# Mutating an antibody Fv against a DUF3892 protein

The target was a DUF3892 domain-containing protein from the unclassified Parcubacteria group.

Target sequence: MAVRITEIAPKITPRPENVVVAHSSIQNFKWVNEQTLQTGVSSLPVMFDWIVNKKGQAFVKIGNNLPVPVFGTVAPTGQQYLRCLRNSSWSDELLELPLIIS

Starting Fv, numbered sequentially along each chain: VH: QVQLQQPGAELVKPGTSMKLSCKASGYTFTSLNIHWVKQRPGQGLEWIGMIAPKSGGTKYNENFKSKATLTVDKSSSTAYMQFSSLTSEDSAVYYCVRPTDSDSPDPLPLAYWGQGTTLTVSS VL: DIVLTQSPASLAVSLGQRATISCRASESLYANAENFLHWYQQKPGQPPKLLIFRADELESGIPVRFSGSGSRTDFTLTINPVEADDVATYYCHQDAYLPLTFGSGTKLEIK

Structure prediction before any mutation:
């Protein structure tokens, strides 16, 4: 059961011209379940719990590149957030995703 | 209030094709998948497949890939299952089913069932 | 395909007693910290009705005398106490893997 994260949203209500510039600013994630084809939008607390505590498998795919897994991490401030992990190093593919525009 | 409306019965001859309908109401049709399940008289349940109404994407049980085609009409909030070349083995009750609503990425339990269409294939 | 083996195929239980129905999966249904095994009740002429989801969670509106337990490959539905309204066929169902599959059913009767 793998979930592809396809779009992101920041803490504020996004507009088309808004840009997410930091992982800690991402508050919502749009996804597709690759097995069930169901789509949805989950908040950061829901996605963090699902990936970290429930061991759910999530990834980002940018263009024709190989999929990159998403993991949870904690900032020095204690803030929980999600980030891609590529070849044992944190990477920024989540920030390349389009904004959720309802 | 969520409802999946199916015709109660259909009688058809072998070798014909047939399209069963499932009209959804009480929720946003494109937000959740529709599944189809077969039940032969006095027997168990078989999952046929599912369709995602927004994209039209489908997944099929291998046993039904050559038998059934799943489609939707978004404008009428209706899901369809079309049979190819009916046989007596196709006589059964057919359910359309919707999962629960949740913001979890996990598979969603099948909670909302239509009343079923009893299909009889008889010469 | 995941095979769900239910036992017994039928049972007769006195009113007020406990009924126990077993479901065994050919592969573990544990994923994402959950067991993707569900229980349905079906009465003649009606669609299946969801009772228990993810092994042990009670669906809204279902009496607390229904409960589920088990993990991975071995699961149990318990009805305690059994009431006359519980005469039905019970199915286990898995959605951990495609194709989705159902158990063969267990018919409950009052003796």
């Amino acid at each position: 059961m793998a979930v592809r994260i396809t779009e992101i949203a920041p803490k504020i209500t996004p507009r088309p011209e808004n840009v997410v510039v930091a992982h800690s600013s991402i508050q919502n994630f749009k996804w597709v379940n690759e097995q069930t084809l169901q789509t949805g939008v989950s908040s950061l607390p829901v996605m963090f719990d699902w990936i970290v505590n429930k061991k759910g498998q999530a990834f980002v795919k940018i263009g024709n590149n190989l999929p990159v897994p998403v993991f949870g991490t904690v900032a020095p401030t204690g803030q929980q957030y999600l980030r891609c992990l590529r070849n044992s190093s944190w990477s920024d593919e989540l920030l390349e995703l389009p904004l959720i525009i309802s | 209030q969520v409802q999946l409306q199916q015709p109660g019965a259909e009688l058809v001859k072998p070798g014909t094709s047939m399209k069963l309908s499932c009209k959804a109401s009480g929720y946003t049709f494109t937000s959740l998948n529709i599944h189809w399940v077969k039940q032969r008289p006095g027997q168990g349940l078989e999952w046929i497949g599912m369709i995602a109404p927004k994209s039209g994407g489908t997944k099929y049980n291998e046993n039904f890939k050559s038998k059934a085609t799943l489609t939707v009409d978004k404008s009428s909030s209706t899901a369809y299952m079309q049979f190819s070349s009916l046989t007596s083995e196709d006589s059964a009750v057919y359910y359309c089913v919707r999962p629960t609503d949740s913001d979890s990425p996990d598979p969603l339990p099948l909670a909302y069932w239509g009343q079923g269409t009893t299909l009889t294939v008889s010469s | 395909d995941i095979v769900l083996t239910q036992s017994p195929a039928s049972l007769a239980v006195s009113l007020g007693q406990r009924a126990t129905i077993s479901c065994r999966a050919s592969e573990s249904l544990y994923a994402n910290a959950e067991n993707f095994l569900h229980w349905y009740q079906q009465k003649p002429g009606q669609p299946p009705k969801l009772l228990i989801f993810r092994a042990d969670e009670l669906e809204s509106g279902i009496p607390v005398r229904f409960s589920g337990s088990g993990s991975r490959t071995d699961f149990t539905l318990t009805i305690n106490p059994v009431e006359a309204d519980d005469v039905a066929t019970y199915y286990c169902h898995q959605d951990a893997y495609l194709p989705l599959t159902f158990g063969s059913g267990t018919k409950l009767e009052i003796k």

All structures and outcomes described here are computed predictions, untested by experiment.

## Heavy aspartate 106 to glutamate, light aspartate 95 to asparagine

With these mutations applied, predicted binding was greatly reduced. Heavy Asp106 had hydrogen-bonded to target Trp50 and rested against it, while light Asp95 had only grazed target Met1 and Gln35. The mutant could not be placed reliably on the target, and neither mutation could be singled out. The starting design remained the incumbent, the best so far.

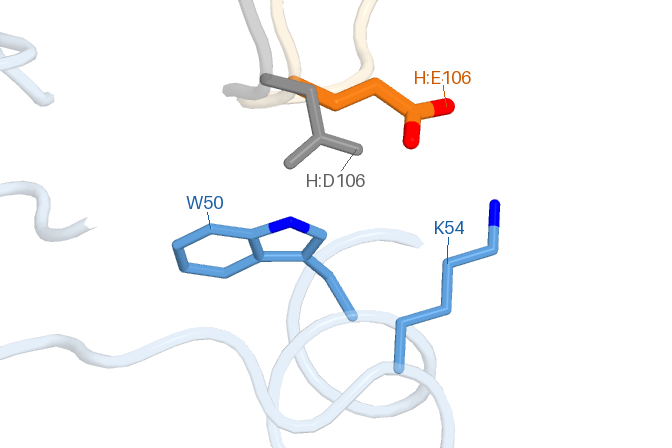
Heavy aspartate 106 (gray) to glutamate (orange), with target Trp50 and Lys54 (blue). These views use one predicted model apiece and draw its polar contacts as dashes; some don't hold up in repeat predictions, and the text doesn't count them.

## Heavy leucine 32 to histidine, heavy aspartate 106 to glycine

When both mutations were present, the binder's modelled hold loosened sharply. Heavy Leu32 had merely brushed target Gln38, whereas glycine removed the side chain that had engaged target Trp50. That loss plausibly contributed, but no dependable complex emerged to show it.

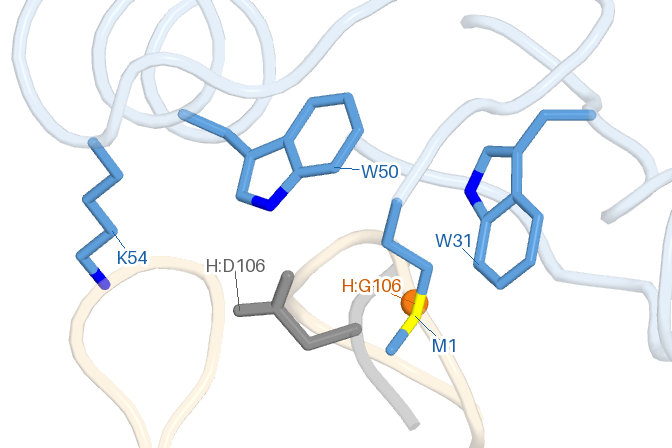
Heavy aspartate 106 to glycine, with target Met1, Trp31, Trp50 and Lys54.

## Light tyrosine 97 to aspartate

In terms of predicted binding, light tyrosine 97 to aspartate was an improvement over the incumbent. Both side chains only skimmed target Gln35, and heavy Pro105 lost its packing against target Val3, so the contacts did not explain the gain. This design became the incumbent.

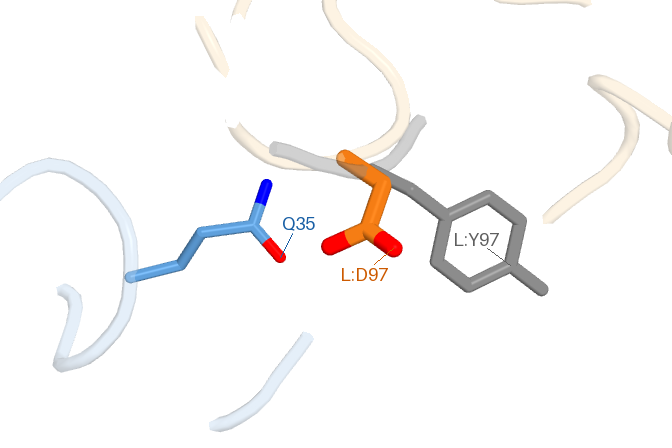
Light tyrosine 97 to aspartate, with target Gln35.

## Heavy asparagine 33 to aspartate, heavy leucine 108 to alanine

With this pair in place, predicted binding fell. Heavy Asn33 had hydrogen-bonded to the backbone of target Thr36 and held target Gln38 through packing and its own backbone; aspartate scarcely reached either. Alanine gave up the packing of heavy Leu108 against target Gln38, and heavy Ser31 lost its backbone bond to the same residue. Although heavy Met50 gained contact with target Leu37, dismantling the surroundings of that glutamine probably cost more.

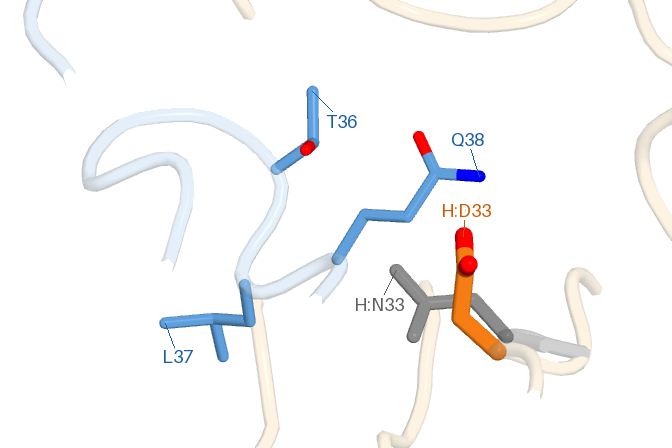
Heavy asparagine 33 to aspartate, with target Thr36, Leu37 and Gln38.

## Heavy aspartate 106 to methionine, heavy leucine 108 to tryptophan

Introduced together, these mutations were roughly neutral for computed binding. Heavy Met106 lacked the hydrogen bond to target Trp50 but lay against both it and target Lys54. Heavy Trp108 met target Trp31 instead of Gln38, and light Asn32 left target Trp50 to bond with the backbone of target Lys54 and Lys55. New contacts may have balanced the losses, and the incumbent stayed.

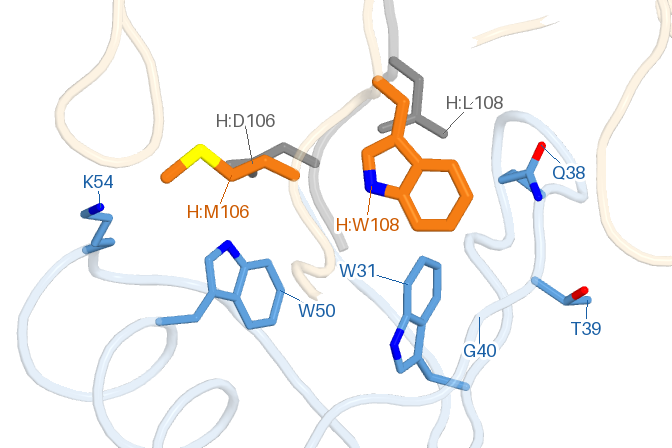
Heavy aspartate 106 to methionine and leucine 108 to tryptophan, with target Trp31, Gln38, Trp50 and Lys54.

## Heavy asparagine 33 to lysine, heavy aspartate 103 to tyrosine

After these mutations, the complex was expected to form far less readily. Heavy Asn33 had engaged target Thr36 and Gln38, while heavy Asp103 had touched target Val46 and bonded through its backbone to target Ser42. Either larger side chain might have fitted poorly, but the modelled arrangement was too uncertain to tell.

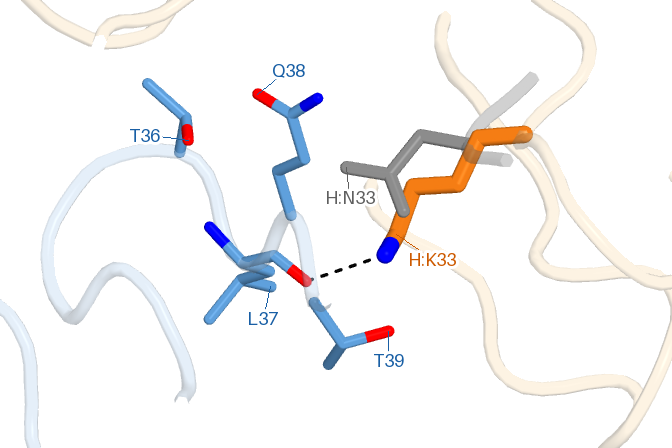
Heavy asparagine 33 to lysine, with target Thr36, Leu37, Gln38 and Thr39.

## Heavy aspartate 106 to tyrosine

With heavy aspartate 106 to tyrosine applied, predicted binding was reduced. Tyrosine still leaned on target Trp50 but lost the hydrogen bond to it, and its backbone bonded to target Gln38. That glutamine lost its bond with heavy Ser31 and its packing with heavy Asn33. Light Asn32 moved from target Trp50 to Met1, and heavy Ala52 reached target Leu37. The bulky ring appeared to have disturbed the wider interface.

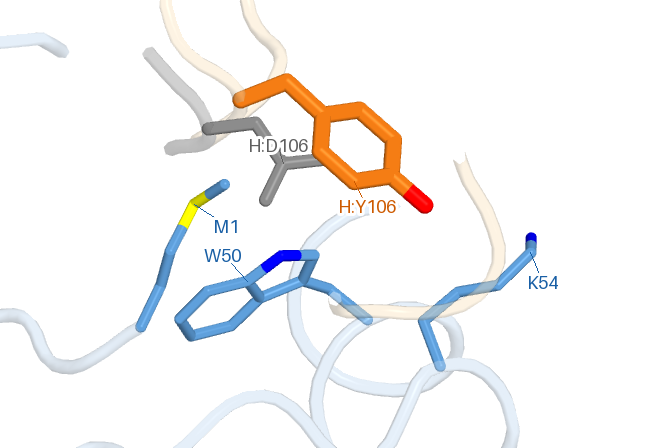
Heavy aspartate 106 to tyrosine, with target Met1, Trp50 and Lys54.

## Heavy aspartate 106 to glycine

When this mutation was made alone, the modelled hold loosened. Glycine forfeited both the hydrogen bond and the packing with target Trp50, and only grazed target Asn33. Light Asn32 also left the tryptophan, bonding to the backbone of target Lys55. The setback was milder than when glycine accompanied heavy His32, suggesting that histidine had added harm, although the two designs also differed at light 97.

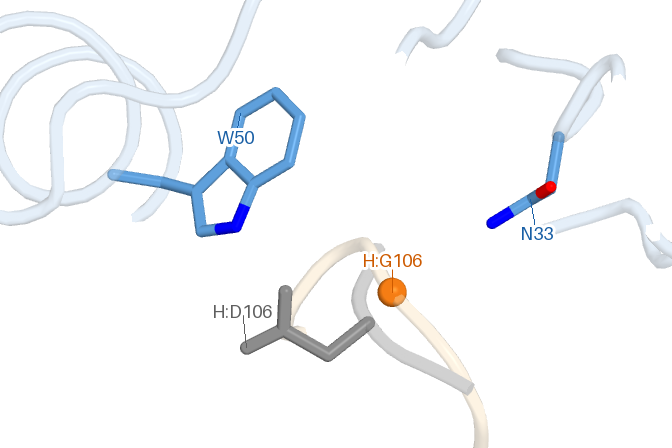
Heavy aspartate 106 to glycine, with target Asn33 and Trp50.

## Heavy lysine 54 to glutamine, light phenylalanine 36 to tyrosine

In terms of predicted binding, this pair was neither a clear gain nor a clear loss. Glutamine removed a positive charge close to target Lys30 but made no lasting contact, and tyrosine lost the packing of light Phe36 against target Met1. Heavy Asp106 gained a salt bridge to target Lys54, while it and light Asn32 ceased packing against target Trp50. Relief of repulsion may have offset the lost packing. Neither mutation was kept.

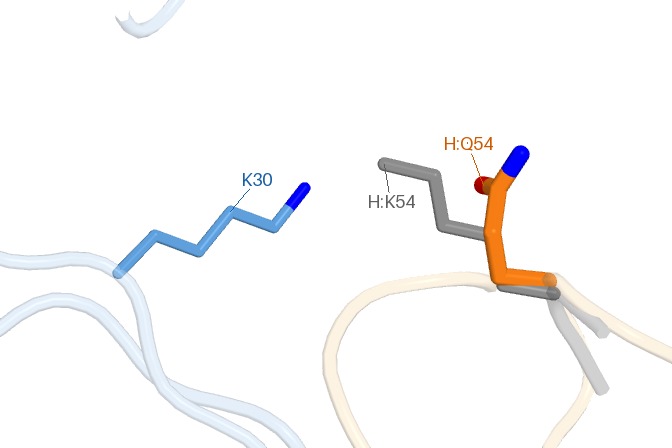
Heavy lysine 54 to glutamine, with target Lys30.

## Heavy leucine 32 to tyrosine

With heavy leucine 32 to tyrosine in place, computed binding stayed about level. Like leucine, tyrosine made only glancing contact with target Gln38, so the ring apparently had little to offer. Heavy Pro105 regained target Val3, but the incumbent stood.

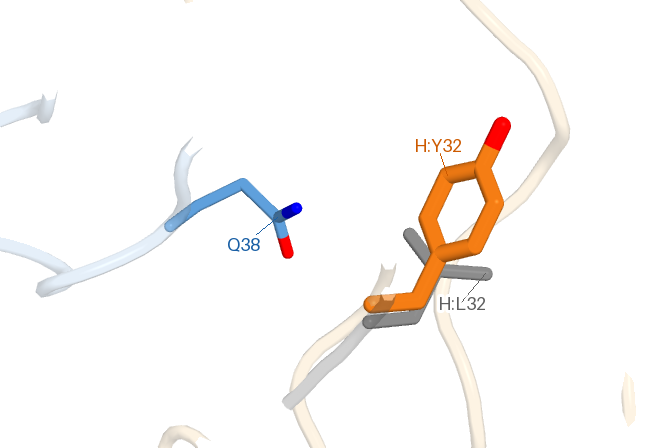
Heavy leucine 32 to tyrosine, with target Gln38.

## Heavy proline 105 to alanine

Introduced into the incumbent, heavy proline 105 to alanine was a setback for predicted binding. Alanine kept the packing against target Trp31 and Trp50 and the backbone hydrogen bond to target Asn33, so the contacts offered no explanation. Proline's ring may have stiffened the loop or filled this hydrophobic site more completely.

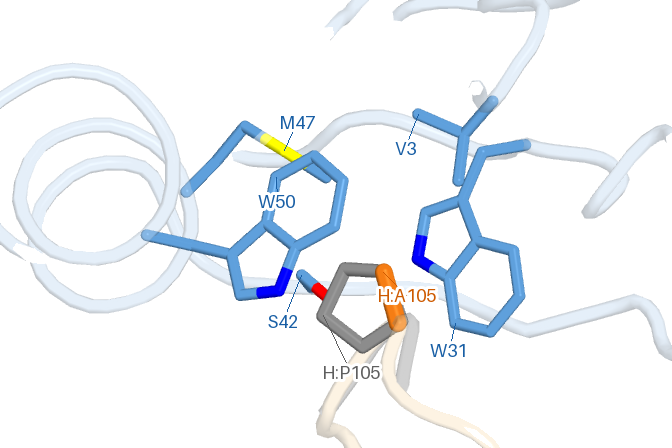
Heavy proline 105 to alanine, with target Val3, Trp31, Met47 and Trp50.

## Heavy methionine 50 to phenylalanine

After this mutation, the complex was expected to form about as readily as before. Phenylalanine kept methionine's contact with target Thr36 and added target Leu37. Heavy Lys59 bonded to the backbone of target Glu34 and Gln35, and heavy Pro105 reached target Val3. The extra contacts brought no evident advantage, and the mutation was not carried forward.

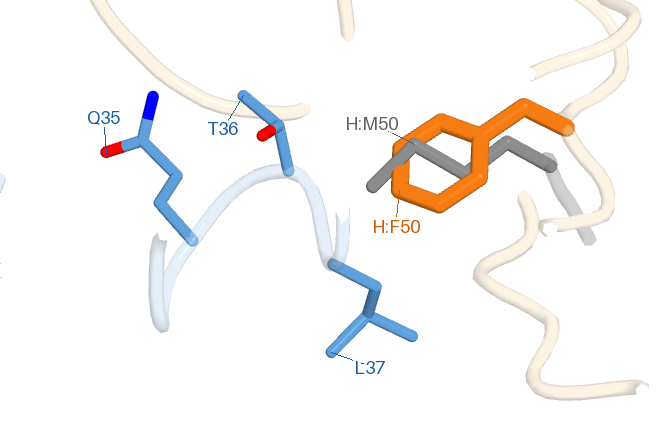
Heavy methionine 50 to phenylalanine, with target Gln35, Thr36 and Leu37.

## Heavy leucine 32 to asparagine, heavy asparagine 33 to tyrosine

With both mutations applied, predicted binding was severely reduced. Heavy Asn32 lost even leucine's faint contact with target Gln38. Heavy Tyr33 only brushed target Gln38 and Thr39, without asparagine's hydrogen bonds, and heavy Ser31 also released target Gln38. Every design replacing heavy Asn33 had fared badly, pointing to its importance, though each had carried a second mutation.

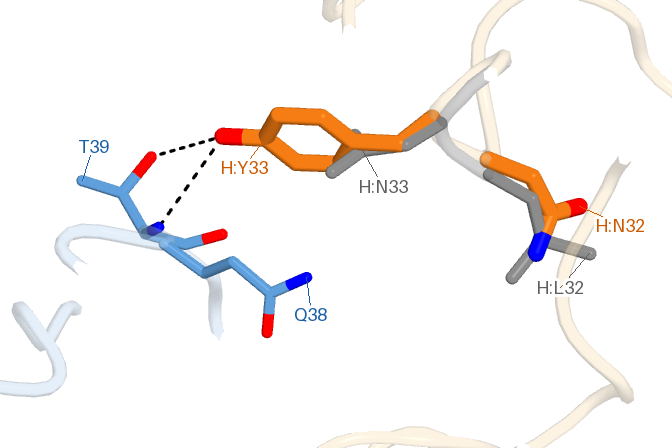
Heavy leucine 32 to asparagine and asparagine 33 to tyrosine, with target Gln38 and Thr39 and the old binder laid onto the new pose.

## Heavy lysine 54 to glutamate, light alanine 31 to glutamate

When both glutamates were present, the modelled hold tightened. Heavy Glu54 formed a salt bridge with target Lys30, replacing a like-charge encounter. Light Glu31 kept alanine's packing against target Met1 and added a hydrogen bond to its backbone, while heavy Ala52 settled against target Leu37. Charge reversal was a plausible cause, but neither mutation was tried alone. Both passed into the new incumbent.

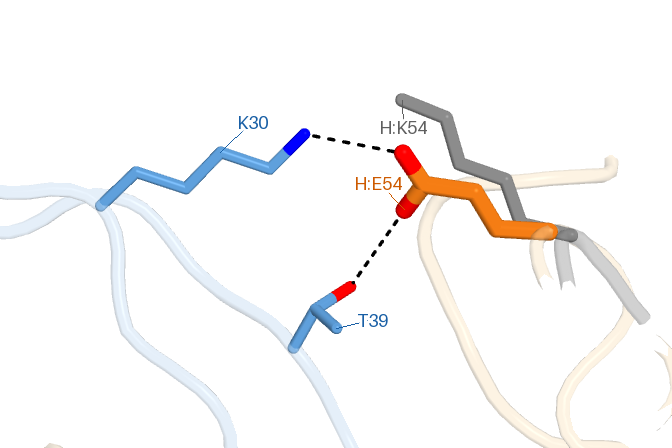
Heavy lysine 54 to glutamate, with target Lys30 and Thr39.

## Light phenylalanine 36 to tryptophan

In terms of predicted binding, this mutation was a step backward from the incumbent. Tryptophan lost phenylalanine's contact with target Met1, and heavy Asp106 traded packing against target Trp50 for a salt bridge to target Lys54. Similar shifts had accompanied light Tyr36, so both larger rings may have fitted poorly, with the earlier cost perhaps masked by removal of heavy Lys54.

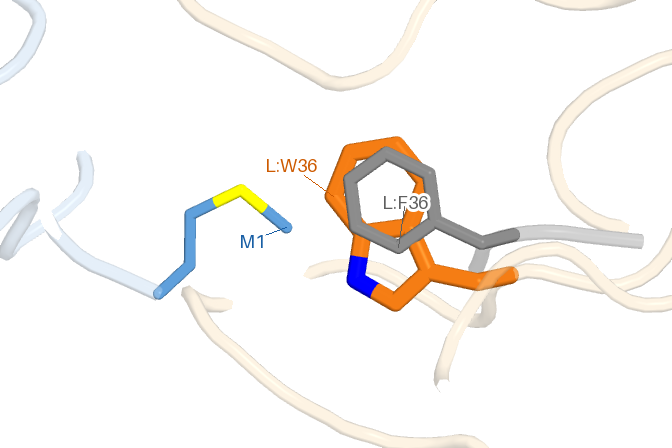
Light phenylalanine 36 to tryptophan, with target Met1.

## Heavy proline 99 to isoleucine

With heavy proline 99 to isoleucine in place, predicted binding rose. Proline had hardly reached target Gln38, whereas isoleucine packed against it, and heavy Pro107 gained contact with target Thr36. The branched side chain probably completed the enclosure of the glutamine. This design became the incumbent.

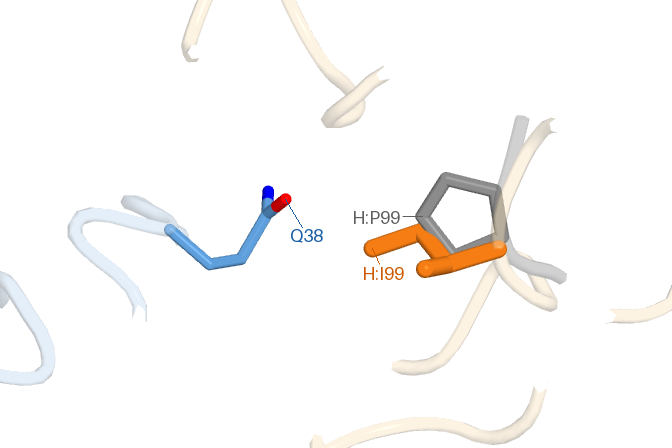
Heavy proline 99 to isoleucine, with target Gln38.

## Heavy serine 104 to aspartate, light alanine 33 to glycine

Introduced together, these mutations were a large setback for computed binding. Heavy Ser104 had only grazed target Trp31, whereas aspartate lay against target Trp50 and formed a salt bridge with target Lys54. However, glycine lost the packing of light Ala33 against that lysine, which now sat near the like charge of light Arg54. Repulsion and lost packing may have outweighed the new bridge, and the incumbent stayed.

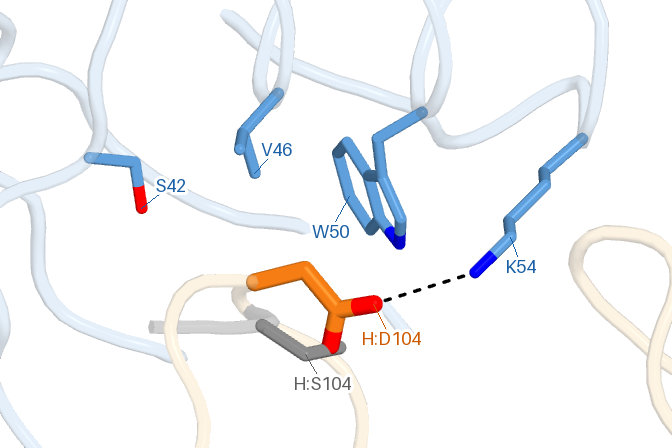
Heavy serine 104 to aspartate, with target Ser42, Val46, Trp50 and Lys54.

## The resulting design

The best design combined light tyrosine 97 to aspartate, heavy lysine 54 to glutamate, light alanine 31 to glutamate and heavy proline 99 to isoleucine. It was predicted to bind far better than the start, with a confidently modelled interface.

Final sequence: VH: QVQLQQPGAELVKPGTSMKLSCKASGYTFTSLNIHWVKQRPGQGLEWIGMIAPESGGTKYNENFKSKATLTVDKSSSTAYMQFSSLTSEDSAVYYCVRITDSDSPDPLPLAYWGQGTTLTVSS VL: DIVLTQSPASLAVSLGQRATISCRASESLYENAENFLHWYQQKPGQPPKLLIFRADELESGIPVRFSGSGSRTDFTLTINPVEADDVATYYCHQDADLPLTFGSGTKLEIK

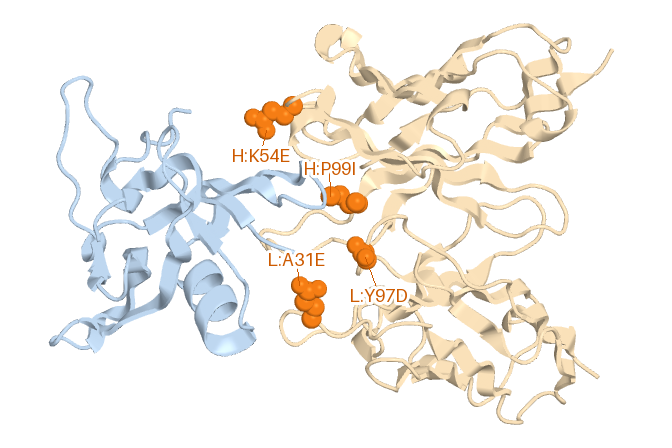
The whole final complex, with the target pale blue, the binder pale orange and the mutated side chains as orange spheres.

## What this target wants from a binder

The predictions favored surrounding target Gln38 with backbone hydrogen bonds from heavy Ser31 and Asn33 and packing from an aliphatic side chain, heavy Ile99. They also favored proline at heavy 105 against target Val3, Trp31, Met47 and Trp50, with aspartate at heavy 106 bonding to the last of these.

Acidic partners suited the target's lysines in the models: heavy Glu54 for target Lys30 and light Glu34 for target Lys54. Light Glu31 engaged target Met1, and aspartate was preferred to tyrosine at light 97 for reasons the contacts left unclear.

The predictions argued against glycine or tyrosine at heavy 106, alanine at heavy 105 and tryptophan at light 36. On the evidence of paired mutations, they also discouraged replacing heavy Asn33 or combining heavy Asp104 with light Gly33.